Target, a subunit of the KEOPS complex: MKKLKAEIKITYEDPRAAKSIAAAVSPDNLNPPKGLSVETEAVGSSVRSVITCDKKIETFISTIDDLLSAIQSAEKTLAGIQL

Starting design, a 73-residue minibinder: QLVEFKLKGKNKAKIKIKEGITAEVEFAGNEYEDFFRRLFERILALTHIPREIELTIYDEDGDILLKIIIPVN

A model of the two together, with the target as the first chain:
């Protein structure tokens, strides 16, 4: 497979939400598979993730899916705390 | 659900997802289409906190293979 790069930017209403979510899904917490790089950071009100992969397309897609699942879980936790 | 994802002869399209929500999609035709459709459906399921989502996938030459923007409603 050619090396692929994904950029994911999710913009929230509150920069505190972006900071909390980025911390919850940081690279140290994901431990991506060999041949993948995942970097996530908060920038203002946005969470920005960069994923690179030089392995199979299935691995690339699965890693993005895992990141989105982790973001969704962090979002649900944040919503439950603020209720 | 998606009305149409195959964009033969088009590089950019607007796809109505729901009343009041229109995704902007850029797709240049490639062998990964079925995988990218899965990602699009996954992103549509992320609805419980209002936020804008942008995903861009590049090949190693820096060319865009897929771009999806879903604005907050």
């Amino acid at each position: 497979m050619k090396k692929l790069k994904a950029e994911i930017k999710i913009t929230y209403e509150d920069p505190r939400a972006a900071k909390s979510i980025a911390a919850a899904v940081s690279p140290d917490n994901l431990n991506p598979p060999k041949g993948l790089s995942v970097e996530t950071e908060a920038v203002g009100s946005s969470v920005r993730s960069v994923i690179t992969c030089d392995k199979k397309i299935e691995t690339f897609i699965s890693t993005i899916d895992d990141l989105l699942s982790a973001i969704q879980s962090a979002e649900k936790t944040l919503a439950g705390i603020q209720l | 659900q998606l009305v149409e994802f195959k964009l033969k002869g088009k590089n950019k399209a607007k796809i109505k997802i729901k009343e009041g929500i229109t995704a902007e999609v850029e797709f240049a035709g490639n062998e990964y289409e079925d995988f990218f459709r899965r990602l699009f459906e996954r992103i549509l399921a992320l609805t419980h906190i209002p936020r804008e989502i942008e995903l861009t996938i590049y090949d190693e030459d820096g060319d865009i293979l897929l771009k999806i923007i879903i604005p907050v409603n």

The site combined a target strand, Leu4 to Thr11, with a helical face running from Ile57 to Ala79. The binder's third strand paired with the target strand through backbone hydrogen bonds, while its first helix and the following loop lay along the helical face. All structures and binding effects here are computational predictions that experiments would have to confirm. Each trial mutated the best binder so far, called the parent, and was compared with it.

Trial 1 changed tyrosine 32 to phenylalanine and isoleucine 43 to glutamate, and ranked lower. Without its hydroxyl, residue 32 still touched target Ile57 but no longer Leu4. Glu43 formed a hydrogen bond involving backbone with target Gln72, but put a charge where isoleucine had grazed the nonpolar target Leu68. Binder Phe35 and Leu39 also lost contacts, suggesting a less well seated helix.

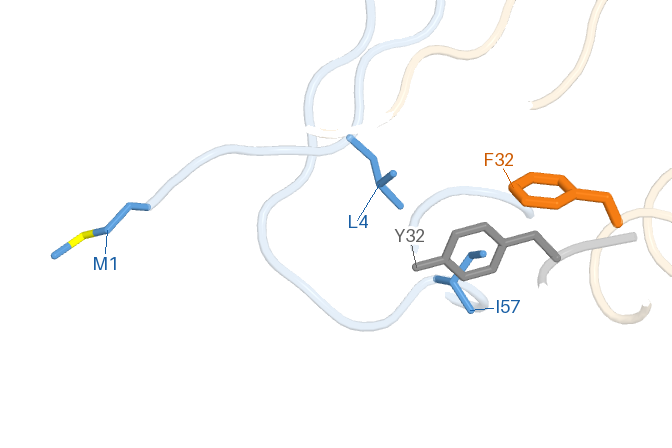
Tyrosine 32 to phenylalanine, with the old side chain gray, the new one orange, and target Met1, Leu4 and Ile57 blue. In every panel, a dashed line is a polar contact in that particular model; the text goes by what most predictions agree on, which may be fewer bonds.

In trial 2, arginine 42 to histidine and leucine 55 to tryptophan gave a much lower predicted affinity. Arg42 had formed a salt bridge with target Asp65 and a hydrogen bond to Ser69; the shorter histidine managed only a hydrogen bond to Asp65. Trp55 reached beyond target Ile8 to Ile64 and Leu68. The lost charge pair, crowding by the large ring, or both may have outweighed that added contact.

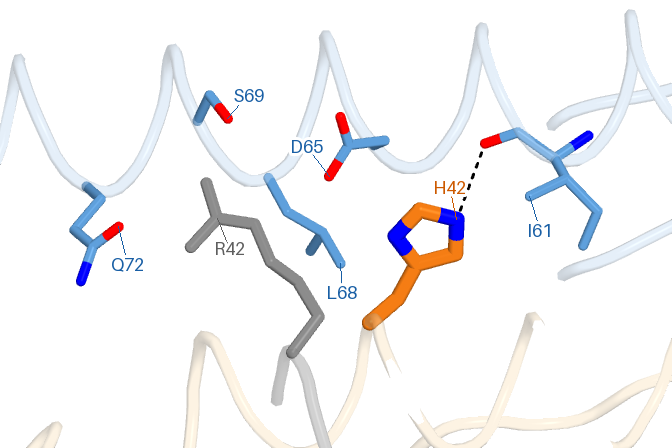
Arginine 42 to histidine, near target Asp65, Leu68 and Ser69.

Trial 3, leucine 39 to lysine with leucine 55 to lysine, was far inferior by the score. Leu39 had rested against target Ile61 and Ile64, and Leu55 against target Ile8. The variant could not be placed reliably on the target, plausibly because burying charges among these isoleucines would be costly.

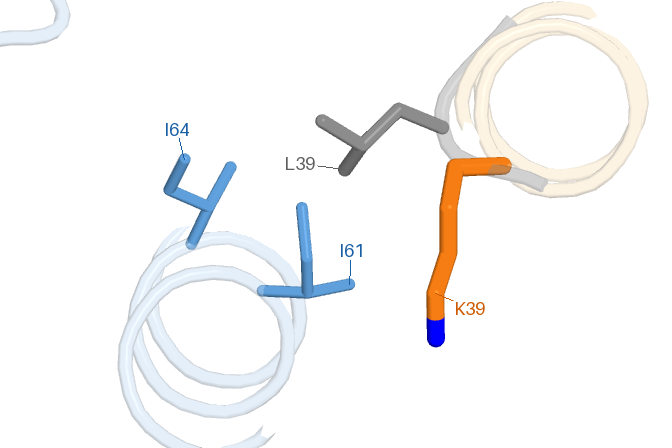
Leucine 39 to lysine, superimposed on the parent's pose beside target Ile61 and Ile64.

Trial 4 changed phenylalanine 35 to isoleucine and isoleucine 57 to leucine, and was predicted to stabilize the complex. Ile35 retained target Ile57 and Ile61 while giving up Glu58. Binder Leu57 kept target Phe60 and added Ala6 and Ile64, so its different branching may have better fitted the space between the target's strand and helix. Elsewhere, binder Ile49 gained target Leu78, while binder Tyr32, Phe36 and Leu46 lost some packing. Neither mutation was tested alone, and both passed into the new parent.

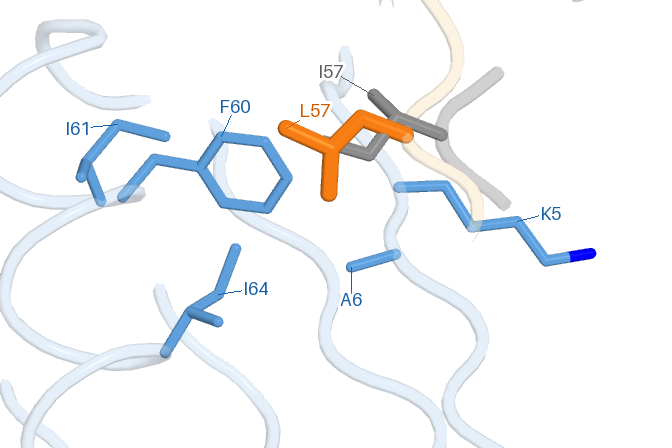
Isoleucine 57 to leucine, with target Ala6, Phe60 and Ile64.

Arginine 38 to histidine and isoleucine 43 to methionine lowered the predicted affinity in trial 5. Arg38 had formed salt bridges with target Glu58 and Asp65 and leaned on Ile61. The mostly neutral histidine contacted only Asp65, through packing and a hydrogen bond, and Met43 found no lasting partner. Weaker attraction to the acidic patch was a likely cause.

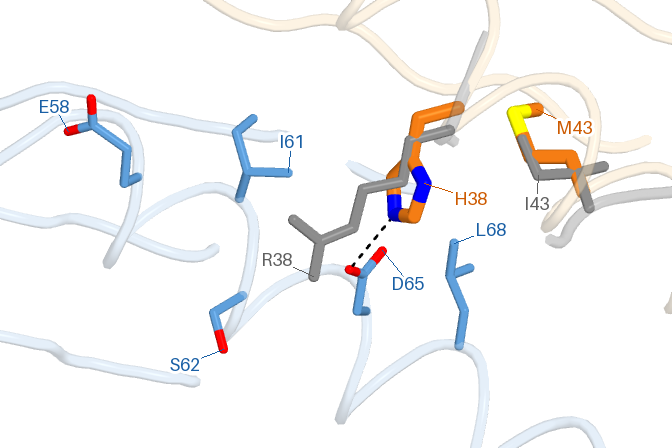
Arginine 38 to histidine and isoleucine 43 to methionine, with target Glu58, Ile61, Asp65 and Leu68.

Trial 6 combined isoleucine 43 to leucine with arginine 51 to lysine and ranked higher. Leu43 settled against target Leu68, which isoleucine had only brushed. Lys51 preserved the contacts with target Ile10 and Tyr12 and the salt bridge to Glu75, and now packed against that glutamate too. A closer fit at either position could explain the gain, even though binder Leu39 lost target Ile64. This variant became the parent.

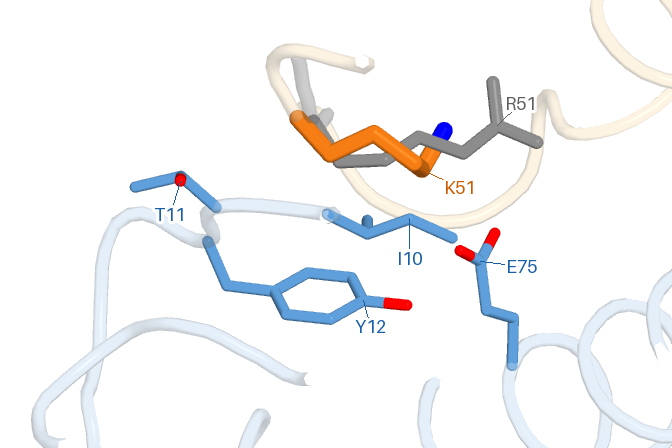
Arginine 51 to lysine, among target Ile10, Tyr12 and Glu75.

In trial 7, isoleucine 49 to asparagine and threonine 56 to tyrosine were predicted to destabilize the complex. Ile49 had nestled against target Tyr12, Glu75 and Leu78, whereas the polar asparagine held no consistent contact. Tyr56 maintained the backbone hydrogen bond with target Glu7, making the vacated patch at position 49 the likelier explanation.

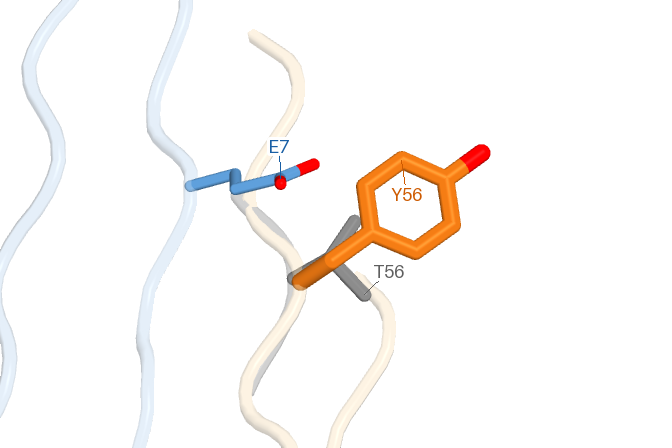
Threonine 56 to tyrosine, opposite target Glu7.

Trial 8 introduced isoleucine 35 to histidine and isoleucine 49 to lysine, a pair that was inferior by the score. His35 held target Ile61 but lost Ile57. Lys49 left the patch around target Tyr12 and Leu78 and only skimmed Glu13. Both mutations put polar groups where hydrocarbon had met a largely nonpolar surface, so either could have contributed.

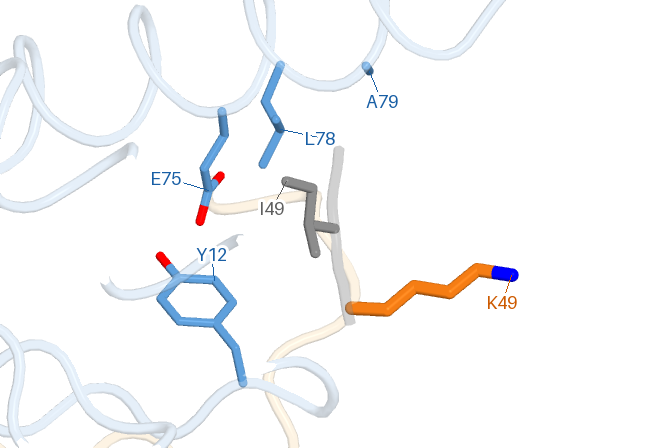
Isoleucine 49 to lysine, with target Tyr12, Glu75 and Leu78.

Isoleucine 35 to aspartate and glutamate 54 to glutamine ranked lower in trial 9. Like histidine, Asp35 kept target Ile61 and lost Ile57, while Gln54 preserved the backbone pairing with target Lys9. Binder Tyr32, Phe36 and Leu39 regained contacts, but these apparently did not compensate for a short, charged side chain beside the target's isoleucines.

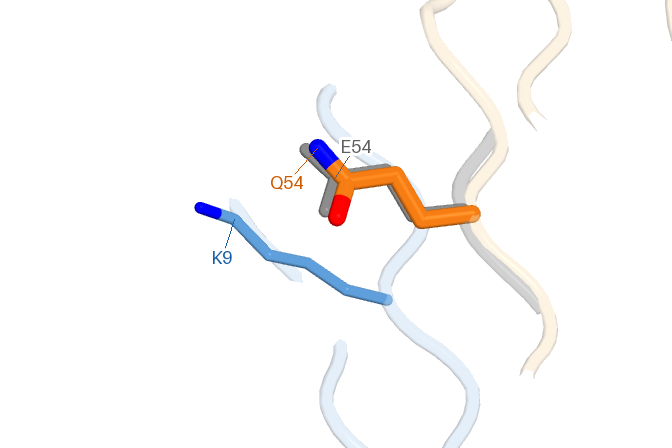
Glutamate 54 to glutamine, opposite target Lys9.

Trial 10 changed histidine 48 to leucine and glutamate 54 to aspartate, leaving the predicted affinity about the same. Leu48 stayed on target Lys76 and exchanged Glu75 for Ile81. Asp54 conserved both the negative charge and the backbone bond to target Lys9. Both substitutions seemed tolerated, but the parent was retained.

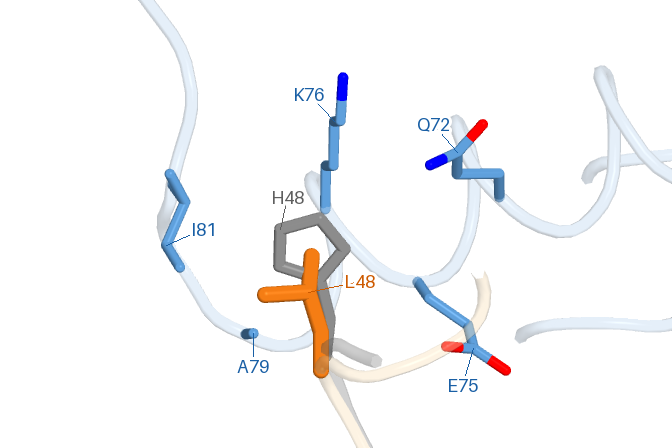
Histidine 48 to leucine, near target Glu75, Lys76 and Ile81.

With leucine 55 to asparagine and leucine 65 to methionine, trial 11 had a lower predicted affinity. Asn55 still touched target Ile8, and binder Met65 turned a glancing contact with target Ile57 into packing, although binder Leu39 lost target Ile61. The contacts did not clearly explain the result; an amide may simply be a poorer partner than leucine for the nonpolar Ile8.

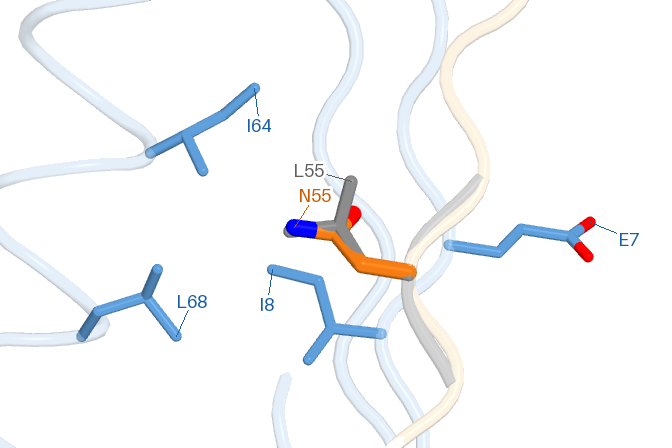
Leucine 55 to asparagine, with target Ile8, Ile64 and Leu68.

Trial 12, arginine 38 to phenylalanine with glutamate 52 to asparagine, ranked about level with the parent and was not carried forward. Phe38 lay against target Ile61 and Asp65 without the former salt bridge, and Asn52 kept the backbone bond to target Thr11. Since His38 had lost Ile61 in trial 5, covering that residue may have mattered as much as carrying a charge.

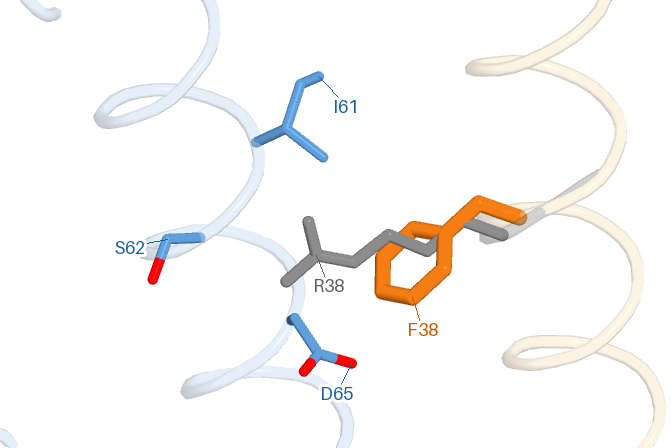
Arginine 38 to phenylalanine, beside target Ile61, Ser62 and Asp65.

In trial 13, leucine 57 to asparagine and tyrosine 58 to leucine were predicted to destabilize the complex greatly. In the parent, Leu57 had contacted target Ala6 and Phe60, while Tyr58 lay across target Lys5 and Glu7. No dependable bound arrangement emerged for the variant. Removing a nonpolar anchor and its aromatic neighbour together may have loosened this end of the strand.

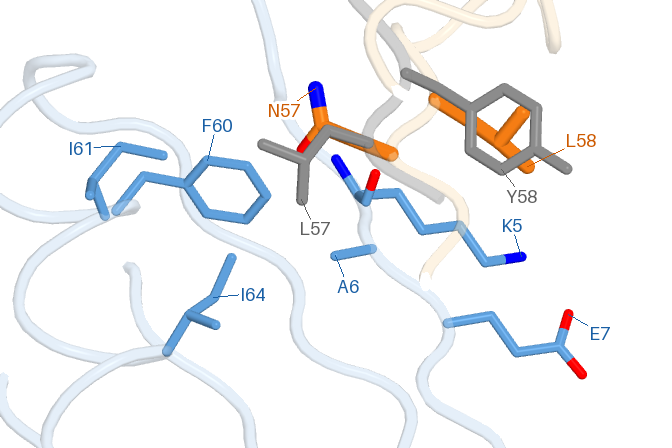
Leucine 57 to asparagine and tyrosine 58 to leucine, with target Lys5, Ala6, Glu7 and Phe60.

Trial 14 paired glutamate 54 to glutamine with aspartate 59 to glutamate and ranked far lower. The backbone bond to target Lys9 persisted, and Glu59 gained a salt bridge with target Lys2, where aspartate had hardly reached the target. However, binder Glu60 lost Lys2, and binder Ile35 and Arg38 lost target Ile57 and Ile61, respectively. These shifts did not readily account for so large a drop. Gln54 had also appeared in trial 9, so a cost from removing that charge remained possible.

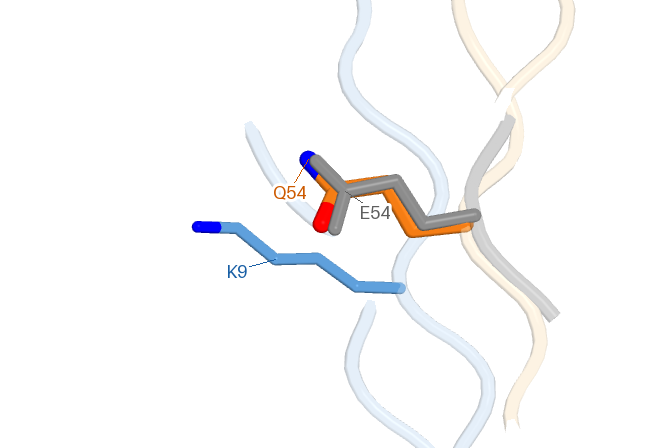
Glutamate 54 to glutamine, shown with target Lys9.

Isoleucine 49 to arginine and glutamate 54 to asparagine made trial 15 inferior by the score. Asn54 kept its backbone pairing, but Arg49 made no persistent contact, and binder Lys51 lost its packing against target Ile10 and Glu75. Asparagine, lysine and arginine had now all abandoned the patch that Ile49 covered, suggesting a need for a nonpolar residue, though each came with a second mutation.

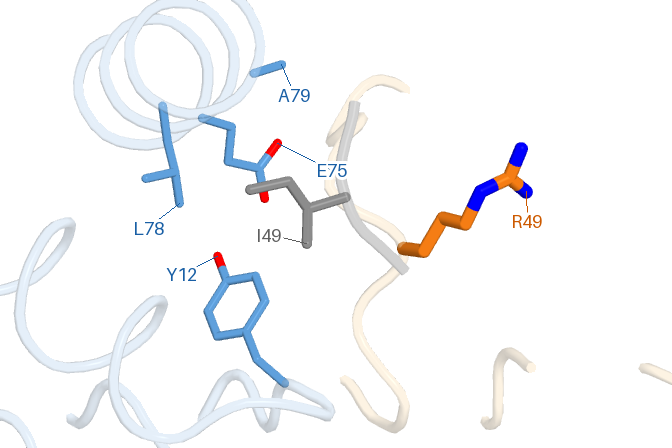
Isoleucine 49 to arginine, near target Tyr12, Glu75 and Leu78.

Trial 16 changed leucine 43 to proline and leucine 46 to valine, and the predicted affinity was much lower. Pro43 lost target Leu68, and the shorter Val46 scarcely reached target Gln72. Proline lacks the amide hydrogen that a helix uses for bonding, so it may have distorted this segment. Consistent with that, binder Arg42 lost target Leu68, binder Ala45 lost its hydrogen bond to Gln72, and binder Arg38 switched its salt bridge from target Asp65 to Glu58.

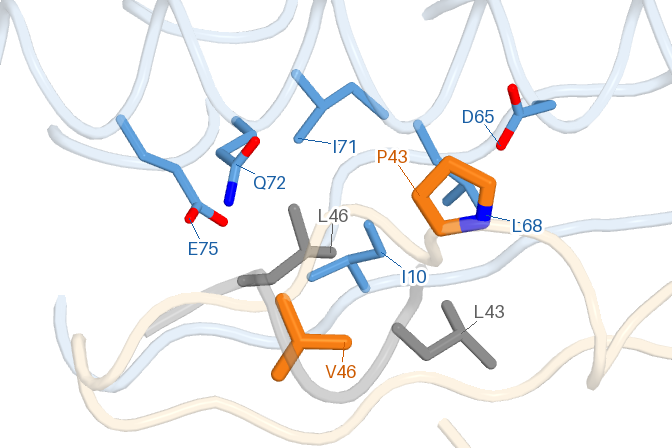
Leucine 43 to proline and leucine 46 to valine, with target Asp65, Leu68 and Gln72.

In trial 17, lysine 51 to threonine and aspartate 61 to glutamine ranked lower. Thr51 bonded to the backbone of target Thr11 and touched Glu13, but gave up Ile10, Tyr12 and the Glu75 salt bridge. Binder residue 61 only grazed target Lys2 in either form, so losing lysine's reach and charge was the more probable cause.

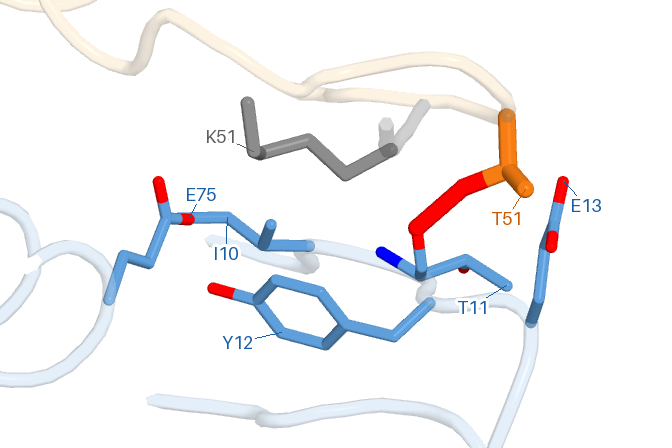
Lysine 51 to threonine, with target Ile10, Thr11, Tyr12, Glu13 and Glu75.

The best design was the one from trial 6, which ranked far higher than the start. It carried phenylalanine 35 to isoleucine, isoleucine 43 to leucine, arginine 51 to lysine and isoleucine 57 to leucine.

Final design: QLVEFKLKGKNKAKIKIKEGITAEVEFAGNEYEDIFRRLFERLLALTHIPKEIELTLYDEDGDILLKIIIPVN

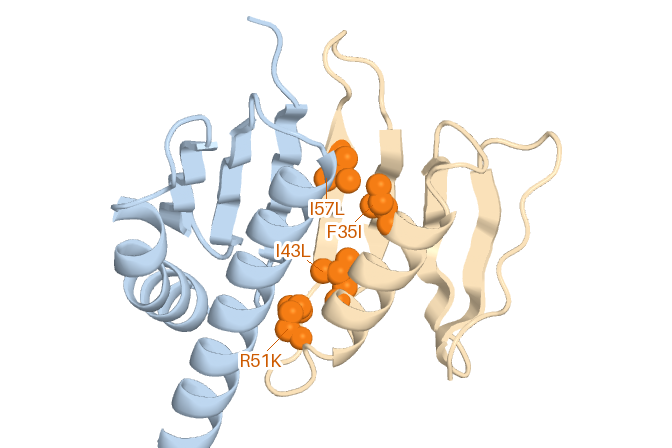
The final complex, with the target pale blue, the binder pale orange, and side chains that differ from the start as orange spheres.

Against this target, the predictions favored a paired strand and a helix joined by closely fitting aliphatic side chains. On the binder strand, positions 52, 54, 56 and 58 supplied backbone hydrogen bonds, while Ile53, Leu55 and Leu57 met target Ile10, Ile8, and Ala6 with Phe60, respectively. On the binder helix, Ile35, Leu39 and Leu43 covered target Ile57, Ile61 and Leu68, and in the loop Ile49 covered target Tyr12 and Leu78. Long, positive side chains were favored at binder positions 42 and 51, facing target Asp65 and Glu75. Binder position 38 accepted arginine or phenylalanine, 48 histidine or leucine, 52 glutamate or asparagine, and 54 either acidic residue.

The predictions disfavored variants with polar or charged residues at the nonpolar anchors, tryptophan at 55, proline in the helix, or a neutral amide at 54. Because mutations always came in pairs, each of these single-position preferences remained an inference.